The surface this antibody covered mixed exposed hydrophobic side chains with a scattering of acidic ones, spread over helices, strands and loops. It belonged to an SMI1/KNR4 family protein from Gammaproteobacteria. The antibody's heavy variable domain (VH) lay mostly against the helices, while its light variable domain (VL) met the strands and loops.

The target sequence, possibly a single domain of the protein: MLSQKVKQYLTNQGWWFDDASEDYKSALSKLGINQSSEMYEFYVHAEDGPTFYSRKKEIYQLGWFILNSDYELDLKRTHNSLGLSEEYIPLDSFEGEYGFFYNKETGEVAELSLGDKLEAFKAGNSQPRWKNYNAFIEWFFEL

The starting antibody, VH and VL: VH: QITLKESGPTLVKPTQTLTLTCTVSGFSLSKAIIHWIRQPPGKALEWLGVINILGKKYYNAAFMSRLTITKDNSKNQVVLTMNNMDPVDTATYYCARLKFSPPDEAYWGQGTLVTVSS VL: DIQMTQSPSSLSASVGDRVTITCKASQDIYKRLAWYQQKPGKAPKLLIYDASNRDTGVPDRFSGSGYGTDFTFTISSLQPEDIATYFCQQHKRAPFTFGQGTKLEIK

This is the structural model for those sequences.
């Protein structure tokens, strides 16, 4: 379940909607996102336009970008150019050769930069920074 | 090479319905998102609406009562329909792909001027 | 709706001058702002996305800065081919509204 801290923060900002978006449900299902995951719950209920901003960083409203941008190019960059396995999906644009990646099989979130950090991660020499989406999104919103 | 081209009537009488077609090439419309934008002479550009990869439409509330956007992926066409045209609707109409993230590519059609007069 | 107020509405400058154009958003749009160039009879061309990132192939004399509500577009050394109308667009929230444009001329 998505953490109550996150839900309360989103509610206070006016970014939480009790009725889940049917369009965003469809978008996440196309990527094979587990409908019981806290990540799924976040993206079908939370919105502040196309993106969320905190910590001078920006992440996608993923449902919006799947439906309203060339998100397949973000996927191709992740899998083909960066060489991450198919279970990783990007949560942002990888602006500045830096970004966040969700593992749809484990629920972990990685923070990666092009170069040595990416190569160490792919080699198994580093671990995802957050054990689950709740930990990631609580960090992102400074909660 | 990616192109978008608007076509349709250049003169419409008040109360008539405008139908414009955006014909695309160089990409698959089934995986693309097309926006419609207009610019009245001497005035700011106005965003009209968008049709996304699922065929879902989002309209500017100012126009949504008169506006319909549809697409036919097999014909590479996106169609704008605007009912009950008025002289204030005289504008150059554009279809476009917009860039919301670094991998997106922005492309605009050349636009078509539609004049609404008696 | 988010209103974009662009200034100046027109501008005349000499080749080699530094040119500055501003956009102000009526609400916080973070960095979700694009800058476009449109020459007479030509399609609009994206120059800057996300407030400060040049699109592919855009010369480095074009730059953008800002976040929140106040944004600046700069041409560091004006060239003859830069005669055009320039406009901003916010991408934070639909309807994705535009500034009214700045017509740039070379004197």

Residues are numbered sequentially along each chain. All structures and outcomes here were computed rather than measured, so real binding may differ. Each mutant was made from the best design so far, the incumbent, and compared with it.

## Mutant 1: VH 53 and VL 32

With lysine in place of VH Ile53 and lysine in place of VL Arg32, predicted affinity increased greatly. In CDR-H2, the isoleucine had rested against target Leu67 and shared a backbone hydrogen bond with it. Lysine kept both, added hydrogen bonds to the target backbone at Ile66 and Ser69, and formed a salt bridge with target Glu72.

In CDR-L1, Lys32 preserved the salt bridge to target Glu58 and also touched target Tyr53. The mutations came together, so neither could take sole credit, and both were carried forward.

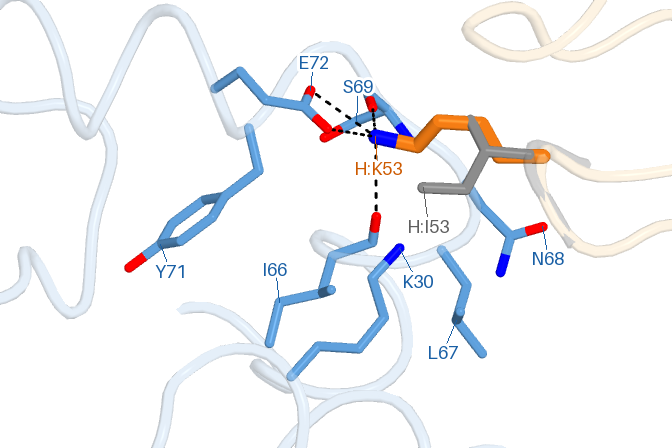
Lysine (orange) in place of VH Ile53 (gray), with target residues including Ile66, Leu67, Ser69 and Glu72 in blue. In every panel, a dashed line is a polar contact in that particular model; the text counts only contacts that most of the models share.

## Mutant 2: VH 100

Tyrosine in place of VH Phe100 sharply reduced predicted binding. This CDR-H3 phenylalanine sat against target Pro50, Trp64 and Phe65, and tyrosine kept the aromatic partners but lost the proline. A polar hydroxyl was probably a poor fit for so hydrophobic a patch. Phenylalanine stayed.

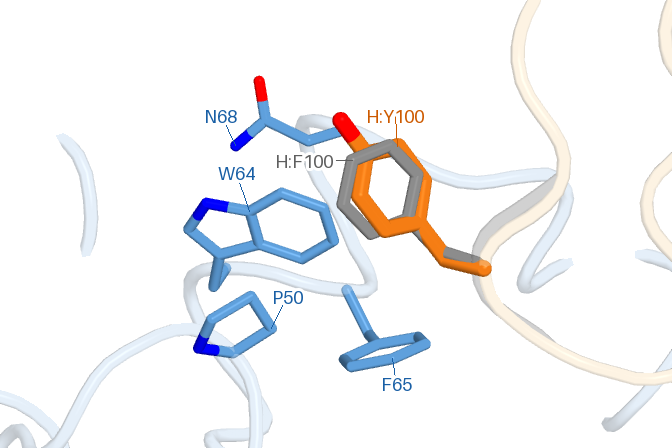
Tyrosine in place of VH Phe100, beside target Pro50, Trp64 and Phe65.

## Mutant 3: VH 103

Leucine in place of VH Pro103 made the antibody more likely to bind, by the model. Proline had contacted target Leu73, and leucine extended that contact to Asp74. The longer side chain plausibly let CDR-H3 cover more of this helix, and the mutant became the incumbent.

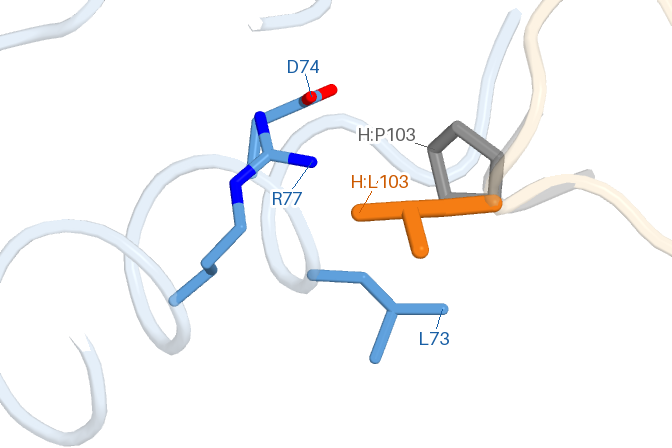
Leucine in place of VH Pro103, with target Leu73, Asp74 and Arg77.

## Mutant 4: VH 53

Predicted affinity decreased with tyrosine in place of VH Lys53. The ring lay against target Ile66 and Leu67, and the backbone bond to Leu67 survived. Gone were the hydrogen bonds to target Ile66 and Ser69 and the salt bridge to Glu72, which the ring apparently could not make up for. Lysine was retained.

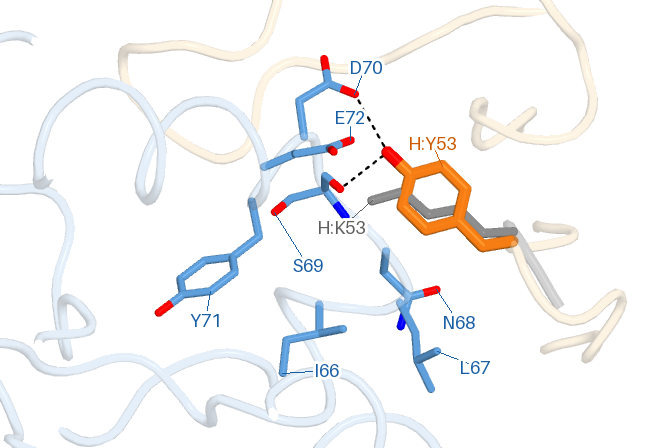
Tyrosine in place of VH Lys53, near target Ile66, Leu67, Ser69 and Glu72.

## Mutant 5: VH 53 and VL 96

Valine in place of VH Lys53, together with tyrosine in place of VL Phe96, left predicted binding essentially unchanged. Valine held on to target Leu67 but gave up lysine's polar contacts, while the CDR-L3 tyrosine only grazed target Pro50 and Trp64. Elsewhere, VL Lys31 gained a salt bridge to target Glu58. Compensation was possible, but the contacts did not settle why losing lysine was tolerated here. The incumbent stood.

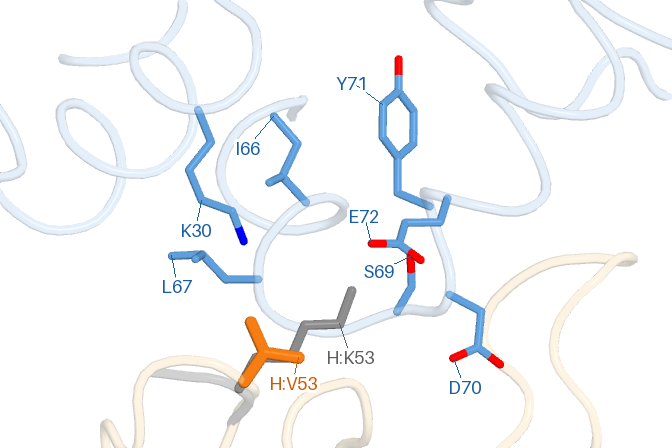
Valine in place of VH Lys53, with target Ile66, Leu67, Ser69 and Glu72.

## Mutant 6: VH 58

Lysine in place of VH Tyr58 made little difference to predicted affinity. The tyrosine, in CDR-H2, had only brushed target Asp23 and Asn68, and lysine found no lasting partner. There seemed to be little to lose here, and the mutation was not kept.

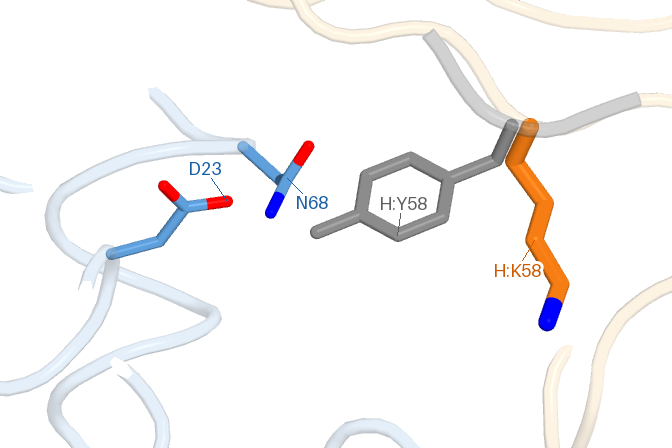
Lysine in place of VH Tyr58, near target Asp23 and Asn68.

## Mutant 7: VH 53 and VL 92

With tyrosine in place of VH Lys53 and valine in place of VL Lys92, the antibody was far less likely to bind, by the model. The mutant could not be placed reliably on the target, so its contacts were unknown. In the incumbent, Lys92 of CDR-L3 formed a salt bridge with target Asp48 and hydrogen bonds to the backbone of Asp48 and Thr51. The tyrosine alone had cost less, suggesting that valine added to the damage. Both were dropped.

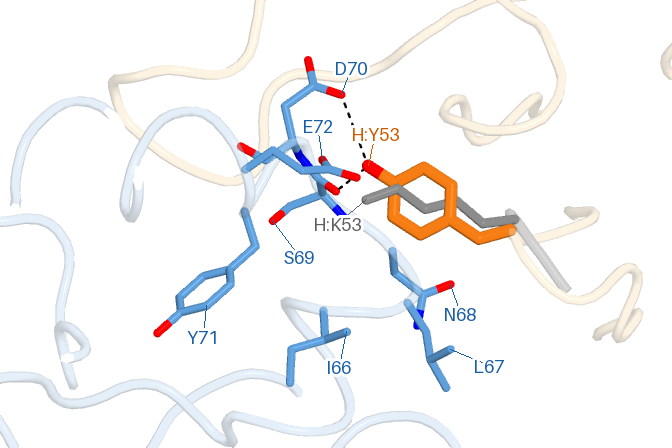
Tyrosine in place of VH Lys53, alongside the target stretch from Ile66 to Glu72.

## Mutant 8: VH 33

Alanine in place of VH Ile33 improved predicted binding. In CDR-H1, isoleucine had touched target Asn68 and Ser69, whereas alanine reached only Asn68. VH Asn52 gained a hydrogen bond to target Asp23, while VH Lys53 and Lys56 lost their salt bridges to target Glu72 and Asp23, respectively. The contacts did not readily explain the gain, though a smaller side chain may have eased crowding. Alanine was carried forward.

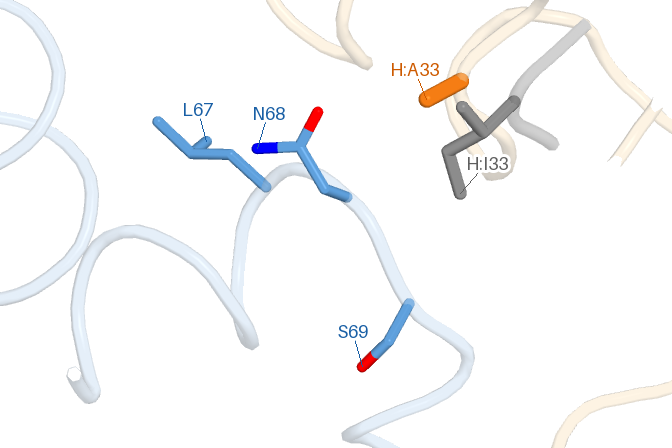
Alanine in place of VH Ile33, beside target Leu67, Asn68 and Ser69.

## Mutant 9: VL 32

Predicted affinity held about level with alanine in place of VL Lys32. The salt bridge to target Glu58 disappeared, leaving only a faint contact with target Tyr53. That charge pair apparently contributed little, as often happens when water competes for both partners. The incumbent kept its lysine.

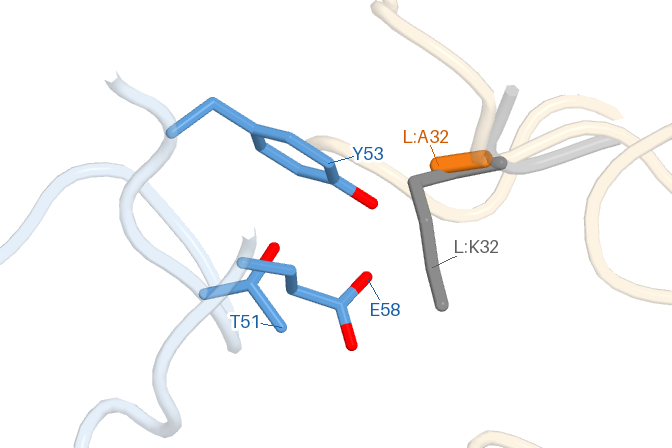
Alanine in place of VL Lys32, with target Thr51, Tyr53 and Glu58.

## Mutant 10: VH 52

Histidine in place of VH Asn52 left the antibody about as likely to bind, by the model. Like asparagine, it hydrogen-bonded to target Asp23 and leaned on Leu67, and it added some packing against Asp23. The two polar side chains seemed to do the same job, and asparagine remained.

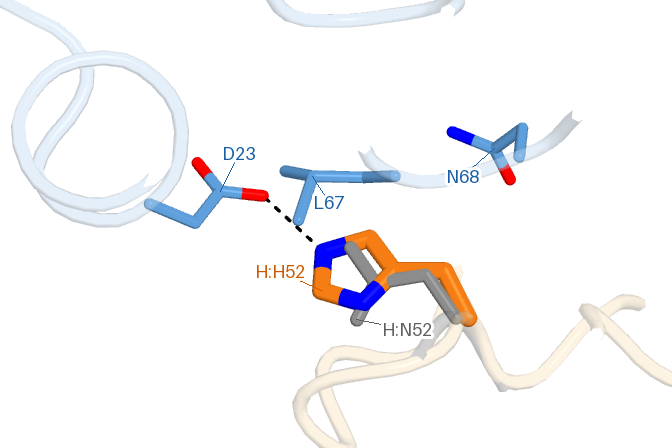
Histidine in place of VH Asn52, near target Asp23, Leu67 and Asn68.

## Mutant 11: VH 53

Leucine in place of VH Lys53 reduced predicted binding. It touched target Leu67 and Asn68 but could not reproduce lysine's hydrogen bonds to the backbone of Ile66 and Ser69. VH Arg97 also lost its salt bridge to target Asp70. Since the valine mutant had managed without those hydrogen bonds, side-chain shape or this wider disturbance may have mattered too. Leucine was set aside.

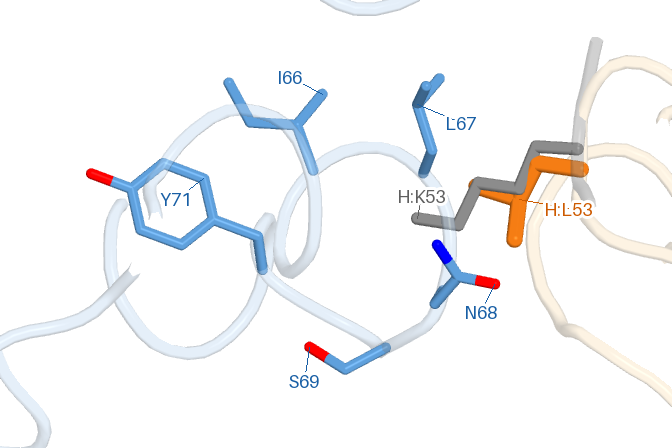
Leucine in place of VH Lys53, with target Ile66, Leu67, Asn68 and Ser69.

## Mutant 12: VH 33 and VL 92

With valine in place of VH Ala33 and leucine in place of VL Lys92, predicted affinity decreased steeply. Valine contacted target Asn68, as alanine had. Leucine lost the salt bridge and hydrogen bonds around target Asp48 and Thr51, and VL Phe96 came away from target Pro50. The VL losses looked the likelier cause, but added bulk at VH 33 could have contributed. Neither mutation was kept.

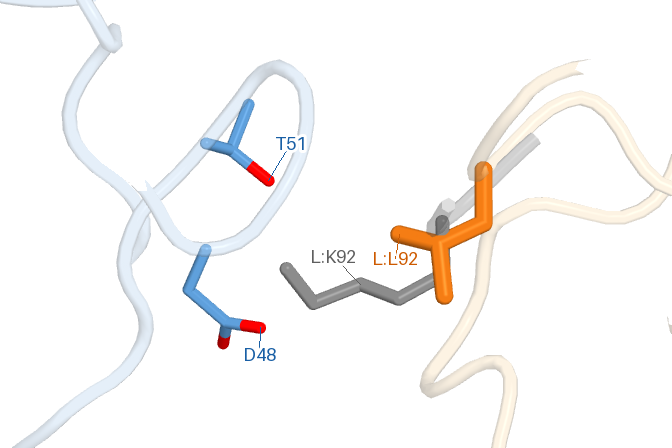
Leucine in place of VL Lys92, beside target Asp48 and Thr51.

## Mutant 13: VL 91 and 92

Lysine in place of VL His91 and histidine in place of VL Lys92 left predicted binding roughly unchanged. Position 91 skimmed target Pro50 before and after. His92 made only glancing contacts from target Asp48 to Thr51, without lysine's salt bridge or hydrogen bonds. Those bonds were thus dispensable in this pairing, perhaps because position 92 stayed polar and the loop kept its positive charge. The incumbent held.

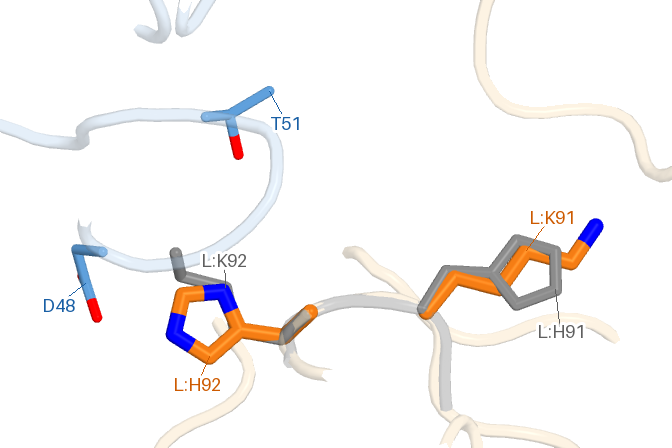
Histidine in place of VL Lys92 and lysine in place of VL His91, near target Asp48 and Thr51.

## Mutant 14: VH 54

Tyrosine in place of VH Leu54 made binding less likely, by the model. Leucine had nestled against target Asp23 and Leu67. Tyrosine kept Leu67 but traded Asp23 for target Lys30, and VH Asn52 lost its hydrogen bond to Asp23. The larger ring may have fitted this part of the surface less well, and leucine stayed.

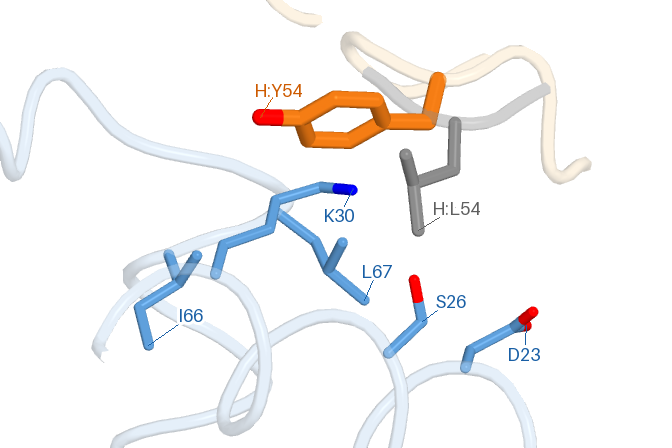
Tyrosine in place of VH Leu54, with target Asp23, Lys30 and Leu67.

## Mutant 15: VH 53 and VL 96

Asparagine in place of VH Lys53, paired with histidine in place of VL Phe96, decreased predicted affinity. Asparagine hydrogen-bonded to the target backbone at Ile66, Leu67 and Ser69, much as lysine had. Histidine, however, lost phenylalanine's contact with target Pro50, and the salt bridge from VH Arg97 to target Asp70 broke. Either mutation could have been responsible, and both were discarded.

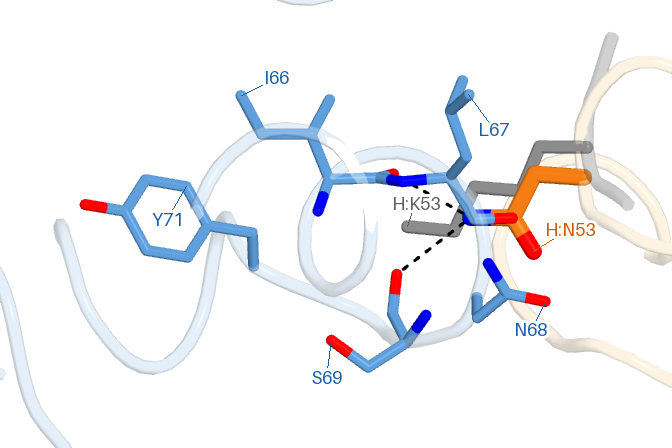
Asparagine in place of VH Lys53, near target Ile66, Leu67, Asn68 and Ser69.

## What the predictions favored

The best design overall was mutant 8, carrying VH Ala33, Lys53 and Leu103 and VL Lys32. Its interface was modelled with confidence, and its predicted binding was greatly improved over the start.

Its sequence: VH: QITLKESGPTLVKPTQTLTLTCTVSGFSLSKAAIHWIRQPPGKALEWLGVINKLGKKYYNAAFMSRLTITKDNSKNQVVLTMNNMDPVDTATYYCARLKFSPLDEAYWGQGTLVTVSS VL: DIQMTQSPSSLSASVGDRVTITCKASQDIYKKLAWYQQKPGKAPKLLIYDASNRDTGVPDRFSGSGYGTDFTFTISSLQPEDIATYFCQQHKRAPFTFGQGTKLEIK

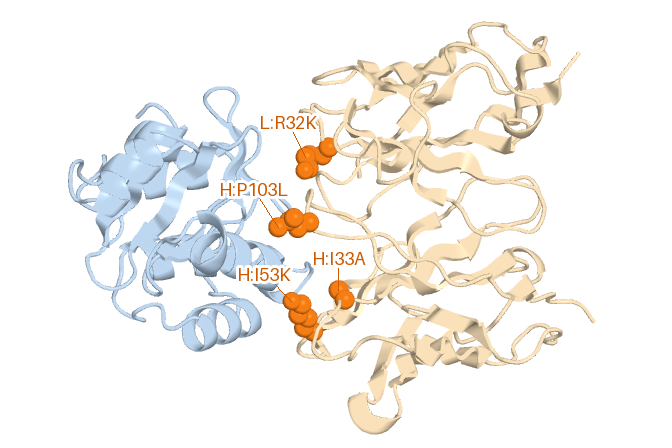
The final complex, with the target in pale blue, the antibody in pale orange and side chains that differ from the start as orange spheres.

The predictions favored a close fit along the target's helical surface from Trp64 to Asp74. That meant phenylalanine at VH 100 against the aromatic patch, leucines at VH 54 and 103, and a small alanine at VH 33. At VH 53 they favored lysine, which could both pack and hydrogen-bond to the target backbone, although valine matched it in one pairing. Opposite target Asp48, they favored a polar residue at VL 92 with a positive charge there or next door. VH 52, VH 58 and VL 32 each tolerated the single substitution tried.

By the same predictions, the things to avoid were tyrosine at VH 100 or 54, tyrosine or leucine at VH 53 and, on the evidence of paired mutations only, a hydrophobic side chain at VL 92.